The target was a transcriptional repressor from Bradyrhizobium, possibly a single domain of it: MSDDELRNILIDFGIRPTRQRVSLIDLLLESERRPATIKSVVKHVQDNRRPISRATVRKSLRAFERSGLMSSCVAMGSRETCFTLNQLPANGSKADGR

The starting design was a 68-residue minibinder: SRIIELAFRVIREQAPEIDLADIVELRILMSPRAAYVFMRERSDGSRFLVRITRERGEWRGTFKRLSQ

A model of the two together, with the target as the first chain:
């Protein structure tokens, strides 16, 4: 996705579209990872060579959560907070049998 | 499902070359201002996005192919 499209998504959620937030949401939208801990997101950022610190990842994920772009949860039997994009899986992912 | 119907209408209007039966992996991202519908074609893996807004009680949409 282009930077303009990513910025528009953040703006539509009321999130200030900093370069690091744009870079982060680019990765999160592309990877389809669910759910993700802060640690796993930091590793993904590092694996993709994005210049985003752990502190910025944590702050950005919290900003995304506050805006409704992401949700957080604690899986049963886990003490770690997981973050996921608030995406509705469409039952039509199987393309209405046609 | 209303958002999906609107997304398919946008595709028929703005990208009629896309076979709707070939669309898979729909994901919907709902913001206060717009719905973003991400889709992929089964045949070649091409990805595209429909952005749907509501303006004064009317639905409007735009289509864009995403880079692979």
């Amino acid at each position: 996705m282009s930077d303009d499209e990513l910025r528009n998504i953040l703006i539509d959620f009321g999130i200030r579209p900093t370069r690091q937030r744009v870079s982060l949401i680019d990765l999160l939208l592309e990877s389809e990872r669910r759910p993700a801990t802060i640690k796993s997101v930091v590793k993904h950022v590092q694996d993709n060579r994005r210049p985003i610190s752990r502190a910025t990842v944590r702050k950005s994920l919290r900003a995304f959560e506050r805006s409704g772009l992401m949700s957080s949860c604690v899986a049963m039997g886990s003490r770690e907070t997981c973050f996921t994009l608030n995406q509705l899986p469409a039952n039509g992912s199987k393309a209405d049998g046609r | 499902s209303r958002i999906i119907e609107l997304a398919f209408r946008v595709i028929r209007e703005q990208a009629p070359e896309i076979d709707l039966a070939d669309i898979v992996e729909l994901r919907i991202l709902m913001s206060p201002r717009a719905a973003y519908v991400f889709m992929r074609e089964r045949s070649d893996g091409s990805r595209f996005l429909v952005r749907i807004t509501r303006e004064r009680g009317e639905w409007r949409g735009t289509f864009k192919r995403l880079s692979q």

The site combined a helix near the target's N-terminus, bearing Glu5, Asn8, Ile9, Asp12 and Phe13, with a loop around Gln87, Leu88 and Ala90. The binder's first strand formed a backbone hydrogen bond with that loop, while its other strands met the helix and nearby Met1. All structures and effects on binding described here were computed, not measured. Each design was compared with the baseline, the best design up to that point.

## Design 1: Position 27

Binder arginine 27, in the first strand, was mutated to leucine. The arginine had rested against target Gln87 and formed a salt bridge with Glu32.

The mutation was predicted to stabilize the complex and entered the baseline. Leu27 lay against target Arg33, Leu85 and Gln87, and binder Glu25 no longer sat near the like-charged target Glu32. Nonpolar packing and reduced repulsion probably outweighed the lost salt bridge.

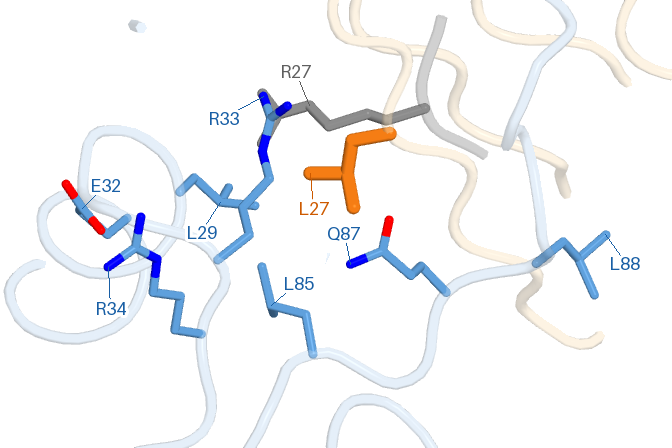
Arginine 27 (gray) to leucine (orange), with target residues in blue, including Glu32, Arg33, Leu85 and Gln87. The close-ups each come from a single predicted structure, whose polar contacts are dashed; a bond that most other predictions lack is treated as absent in the text.

## Design 2: Position 30

Binder methionine 30, which lay against target Leu88, was changed to isoleucine.

Predicted stability was essentially unchanged, and the baseline kept methionine. Ile30 only grazed target Phe13, suggesting that this position's contact with Leu88 was dispensable.

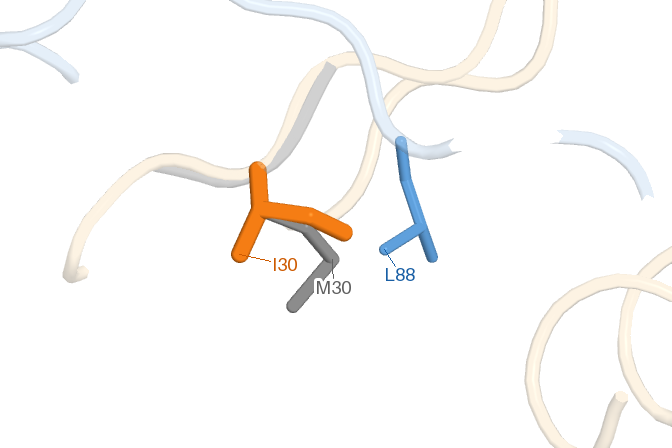
Methionine 30 to isoleucine, beside target Leu88.

## Design 3: Position 29

Leucine 29, in the binder's first strand, became lysine. In the baseline it had leaned on target Gln87.

Lysine was predicted to destabilize the complex severely and was dropped. No reliable binding arrangement emerged, so the cause is uncertain, although partly burying a charge may have been costly.

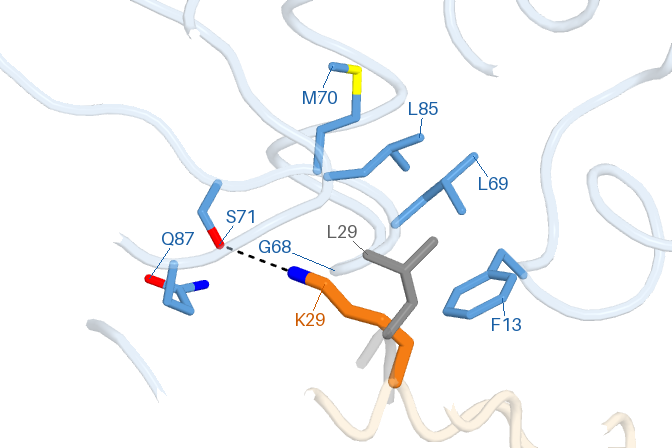
Leucine 29 to lysine, among target residues including Phe13, Leu69, Leu85 and Gln87.

## Design 4: Positions 26 and 35

Binder leucine 26 was mutated to aspartate, and alanine 35 to tyrosine. The leucine had brushed target Gln87 and Ala90; the alanine, in the second strand, had no consistent target contact.

Together the mutations were predicted to stabilize the complex, and both were carried forward. Asp26 formed a salt bridge with target Arg33, whereas Tyr35 found no lasting partner. The charge pair offers a plausible explanation, but neither mutation was tested alone.

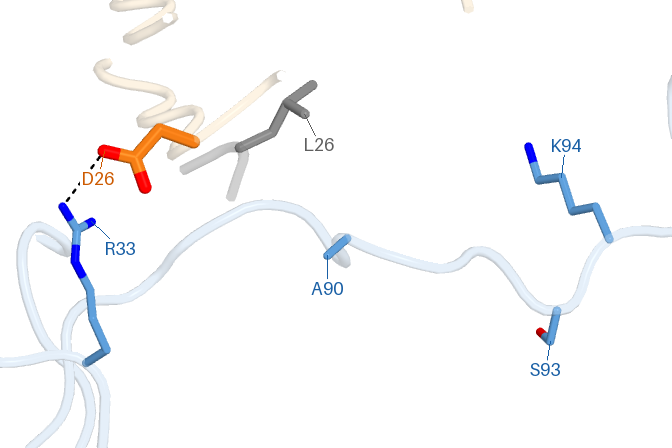
Leucine 26 to aspartate, with target Arg33, Ala90, Ser93 and Lys94.

## Design 5: Position 26

Binder aspartate 26, now paired with target Arg33, was changed to proline.

This was predicted to destabilize the complex, so aspartate stayed. Pro26 met target Ala90 instead. New contacts appeared elsewhere, including a salt bridge from binder Arg33 to target Asp12, but binder Tyr36, Phe38 and Lys64 lost interactions with target Asn8, Met1 and Glu5, respectively. Proline lacks both a charge and a backbone NH, and may have distorted the strand as well as removing its salt bridge.

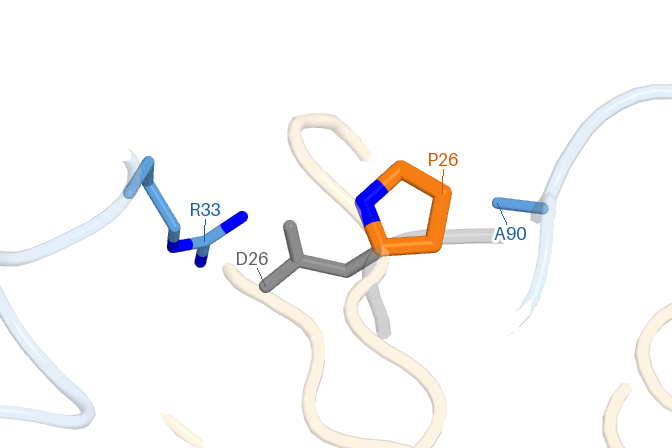
Aspartate 26 to proline, near target Arg33 and Ala90.

## Design 6: Position 51

In the binder's third strand, arginine 51 was mutated to glutamine. It had formed a salt bridge with target Asp12.

A large destabilization was predicted, and the baseline stood. Gln51 scarcely reached Asp12, and binder Tyr36 lost its hydrogen bond to the backbone of target Asn8. The shorter, neutral amide apparently could not replace arginine opposite the carboxylate.

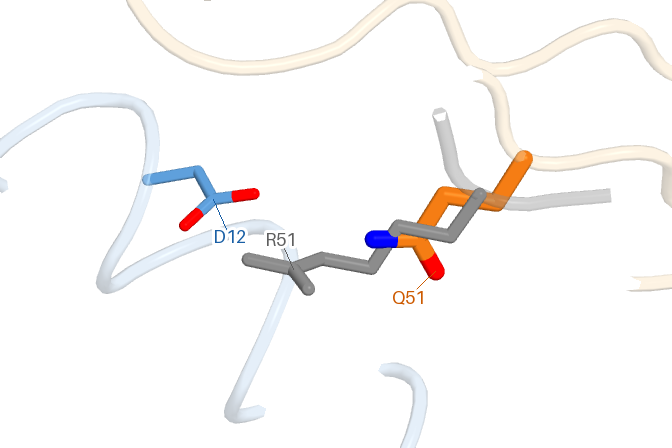
Arginine 51 to glutamine, with target Asp12.

## Design 7: Positions 27 and 38

This design changed binder leucine 27 to histidine and phenylalanine 38 to tryptophan. Leu27 had contacted target Arg33, Leu85 and Gln87, while Phe38, in the second strand, met target Met1.

The pair was predicted to destabilize the complex greatly and was discarded. His27 hydrogen-bonded to target Arg33 and Gln87 but left Leu85, and Trp38 spread over target Met1, Ile9 and Leu29. The first strand gained contacts with target Ala90, while binder Ile28 and Leu29 lost their packing against target Leu88 and Gln87. The new interactions may not have repaid the disturbed packing, and either mutation could have been responsible.

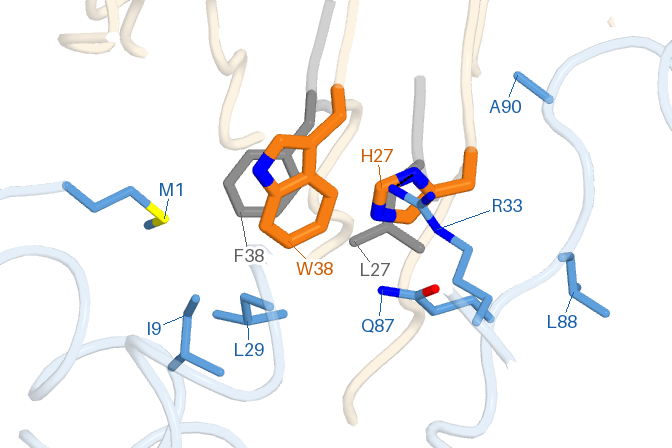
Leucine 27 to histidine and phenylalanine 38 to tryptophan, with target residues including Met1, Ile9, Arg33 and Gln87.

## Design 8: Positions 28 and 33

Binder isoleucine 28 became phenylalanine, and arginine 33 became glutamate. Ile28 had held target Leu88 through both packing and a backbone hydrogen bond. Binder Arg33, in a loop, had lain against target Asp12.

The predicted effect was destabilizing, and neither mutation was kept. Both positions retained their contacts, although binder Tyr36 lost its bond to target Asn8. Glutamate may have been repelled by Asp12, but a poor fit of the aromatic ring could not be excluded.

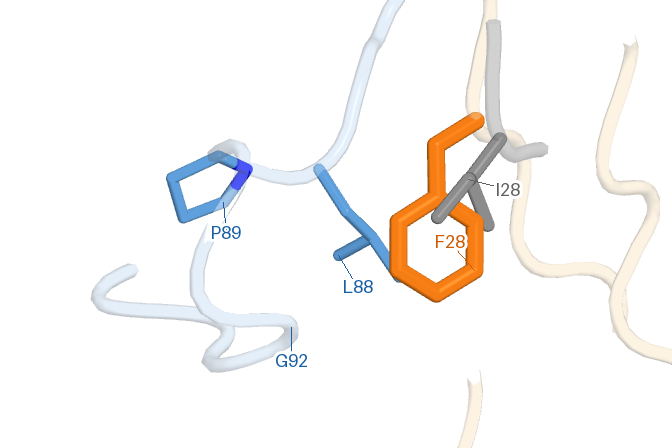
Isoleucine 28 to phenylalanine, with target Leu88, Pro89 and Gly92.

## Design 9: Positions 28 and 33 again

Here binder isoleucine 28 was mutated to leucine and arginine 33 to lysine, again opposite target Leu88 and Asp12, respectively.

Though conservative, the changes were predicted to destabilize the complex sharply and were rejected. The binder could not be placed with confidence, leaving no contacts to explain the result. One possibility is that the strand benefited from isoleucine's β-branching.

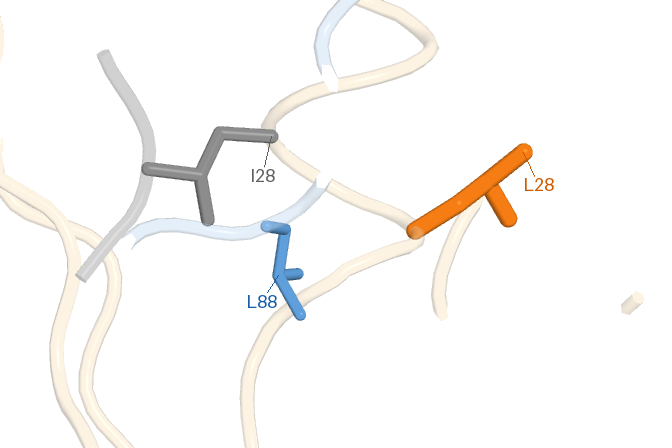
Isoleucine 28 to leucine, superimposed on the baseline pose beside target Leu88.

## Design 10: Positions 32 and 49

Binder proline 32 was changed to methionine, and leucine 49 to glycine. The loop proline had rested on target Phe13, and the third-strand leucine had lightly touched target Met1.

Strong destabilization was predicted, with no dependable model of the complex, and the baseline was retained. Removing proline can loosen a loop, and introducing glycine can weaken a sheet, so either might have disrupted the binding surface.

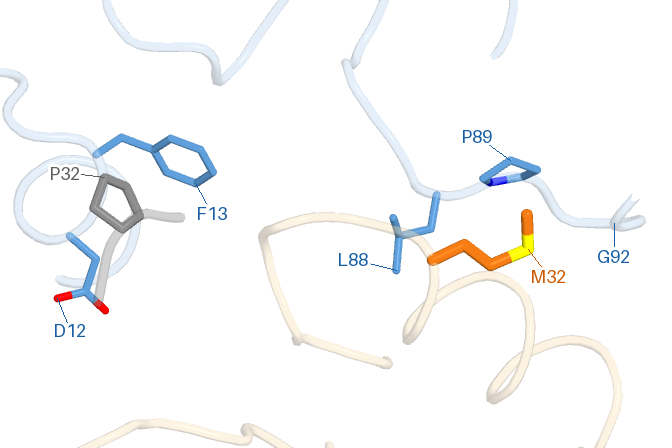
Proline 32 to methionine, overlaid on the baseline pose, with target residues including Asp12, Phe13 and Leu88.

## Design 11: Positions 25 and 33

Binder glutamate 25 and arginine 33 were each mutated to valine. The first-strand glutamate had no persistent target contact, while the arginine lay against target Asp12.

This combination was predicted to stabilize the complex and became the baseline. The binder shifted: Val25 met target Ala90, Val33 stayed against Asp12, and Asp26 lost its salt bridge with target Arg33. Added nonpolar contact and valine's preference for strands may have helped, but the mutations' separate contributions remained unknown.

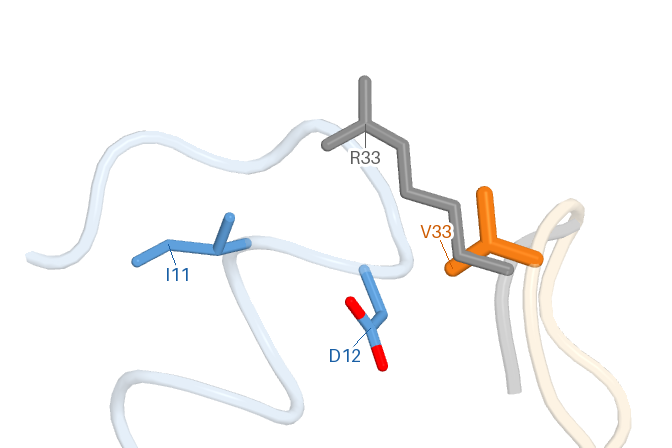
Binder arginine 33 to valine, near target Ile11 and Asp12.

## Design 12: Positions 24 and 30

In the binder's first strand, valine 24 became glutamate and methionine 30 became glutamine. Only the methionine had a regular partner, target Leu88.

The design was predicted neither to stabilize nor to destabilize the complex appreciably, and was set aside. Gln30 preserved the Leu88 contact, and Glu24 just reached target Arg98. Position 30 again appeared tolerant.

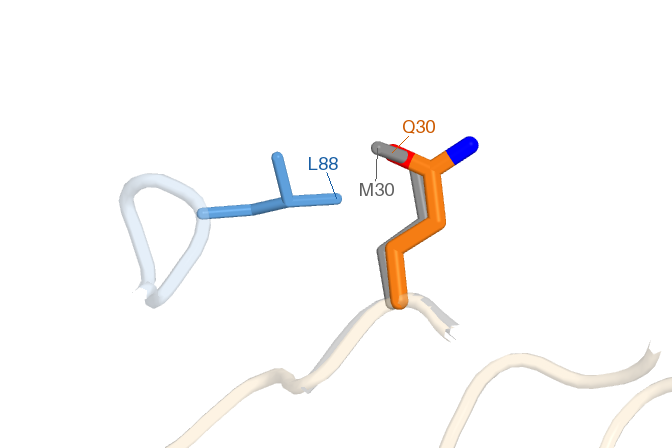
Methionine 30 to glutamine, beside target Leu88.

## Design 13: Positions 31 and 36

Binder serine 31 was mutated to leucine, and tyrosine 36 to histidine. Both had faced the target helix: Ser31 against Asp12 and Phe13, and Tyr36 against Ile9 and Asp12, with a hydrogen bond to the latter.

The mutations were predicted to destabilize the complex heavily and were not adopted. No trustworthy pose was obtained. Leucine may have crowded the helix, or histidine may have been too short to replace tyrosine.

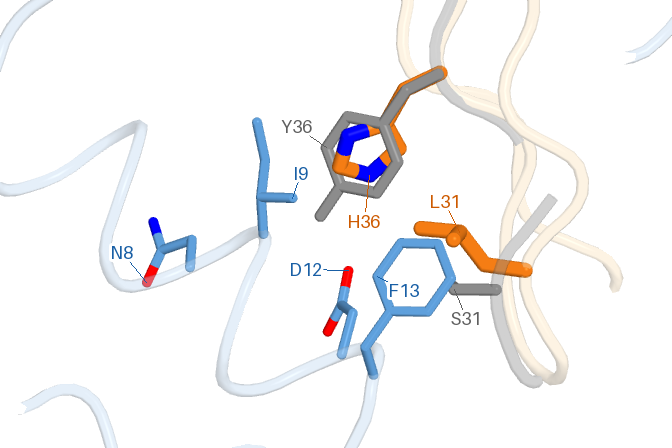
Tyrosine 36 to histidine and serine 31 to leucine, placed on the baseline pose with target Asn8, Ile9, Asp12 and Phe13.

## Design 14: Position 65

Binder arginine 65, a fourth-strand residue without a steady target partner, was changed to histidine.

Predicted stability hardly moved, and arginine remained. His65 made only glancing contact with target Glu5, consistent with a peripheral position.

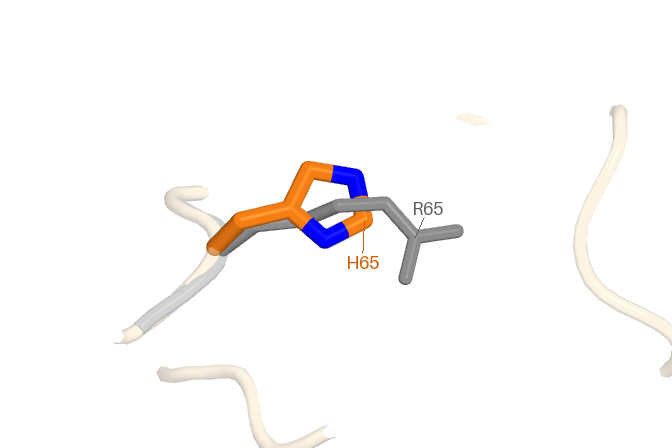
Arginine 65 to histidine, with no target residue near enough to show.

## Design 15: Positions 38 and 66

Binder phenylalanine 38 became tyrosine, and leucine 66, in the terminal loop, became phenylalanine. Both had contacted target Met1.

The pair was predicted to destabilize the complex markedly, so the baseline held. Both new residues still met Met1, but binder Leu27 lost contact with target Leu85. Extra bulk may have displaced the binder, although the contacts do not fully explain so large an effect.

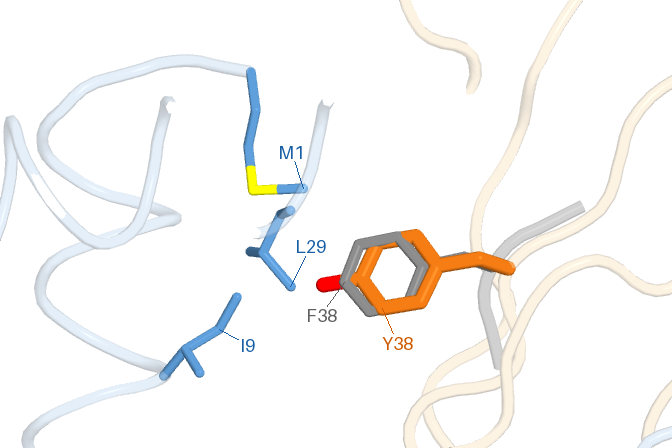
Phenylalanine 38 to tyrosine, with target Met1, Ile9 and Leu29.

## Design 16: Positions 17 and 20

Binder glutamate 17 was mutated to glutamine, and leucine 20 to threonine. Neither loop residue had consistently engaged the target.

The predicted effect was about neutral, and neither mutation was retained. Binder Phe8 gained a contact with target Lys94, but the mutated residues still lacked regular partners, which probably explains their small influence.

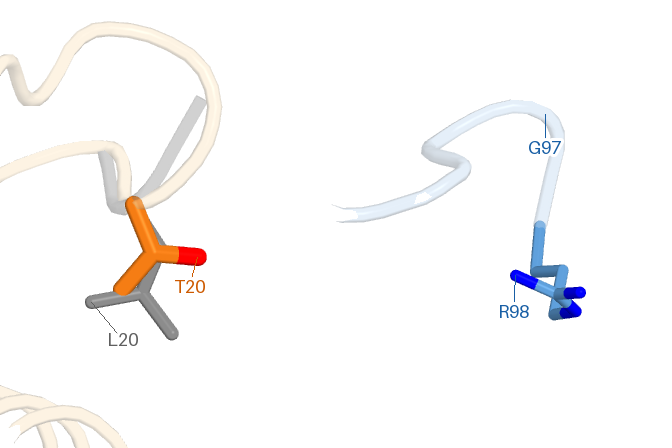
Leucine 20 to threonine, with target Gly97 and Arg98.

## Design 17: Position 66

Binder leucine 66, lying against target Met1, was changed to valine.

The complex was predicted to be about as stable as before, and leucine stayed. Val66 maintained the contact, suggesting that a smaller aliphatic side chain sufficed.

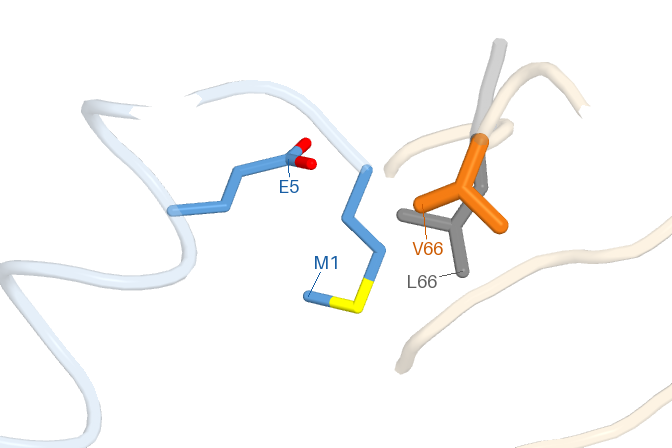
Leucine 66 to valine, near target Met1 and Glu5.

## The resulting interface

The best design overall was design 11: SRIIELAFRVIREQAPEIDLADIVVDLILMSPVAYYVFMRERSDGSRFLVRITRERGEWRGTFKRLSQ

It carried glutamate 25 to valine, leucine 26 to aspartate, arginine 27 to leucine, arginine 33 to valine and alanine 35 to tyrosine. Together these were predicted to stabilize the complex greatly relative to the start, with a confidently modelled interface. In that model, binder Tyr35 reached target Leu88, binder Leu29 rested on target Phe13, and binder Arg47 and Gln68 made polar contacts with target Glu30.

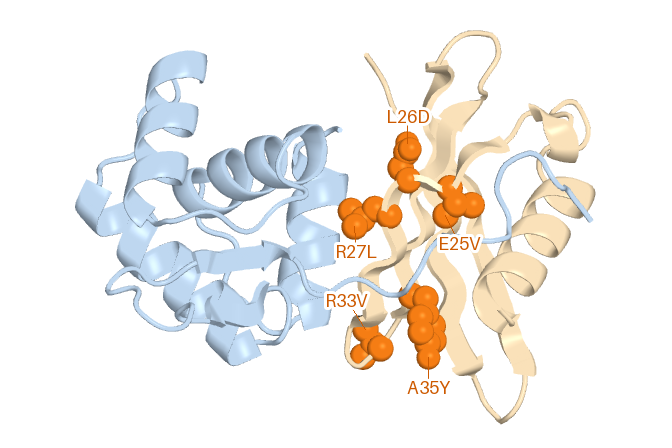
The final complex, with the target pale blue, the binder pale orange and side chains that differ from the start as orange spheres.

The predictions favored a largely nonpolar first strand, with leucines at 27 and 29 and Ile28 hydrogen-bonded through its backbone to target Leu88. Opposite the helix, they favored the long, positive Arg51 for target Asp12, accompanied by a small Ser31, a rigid Pro32 and a hydrogen-bonding Tyr36. Target Met1 was best served by phenylalanine at 38 and leucine or valine at 66. Asp26 with Tyr35, and Val25 with Val33, were favored as pairs, while binder positions 17, 20, 24, 30 and 65 tolerated the changes tried.

The clearest things to avoid were lysine at 29, proline at 26 and glutamine at 51. With less certainty, because those mutations came in pairs, the predictions also argued against enlarging the side chains around target Met1 or replacing binder Leu27, Ile28, Ser31, Pro32, Tyr36 or Leu49.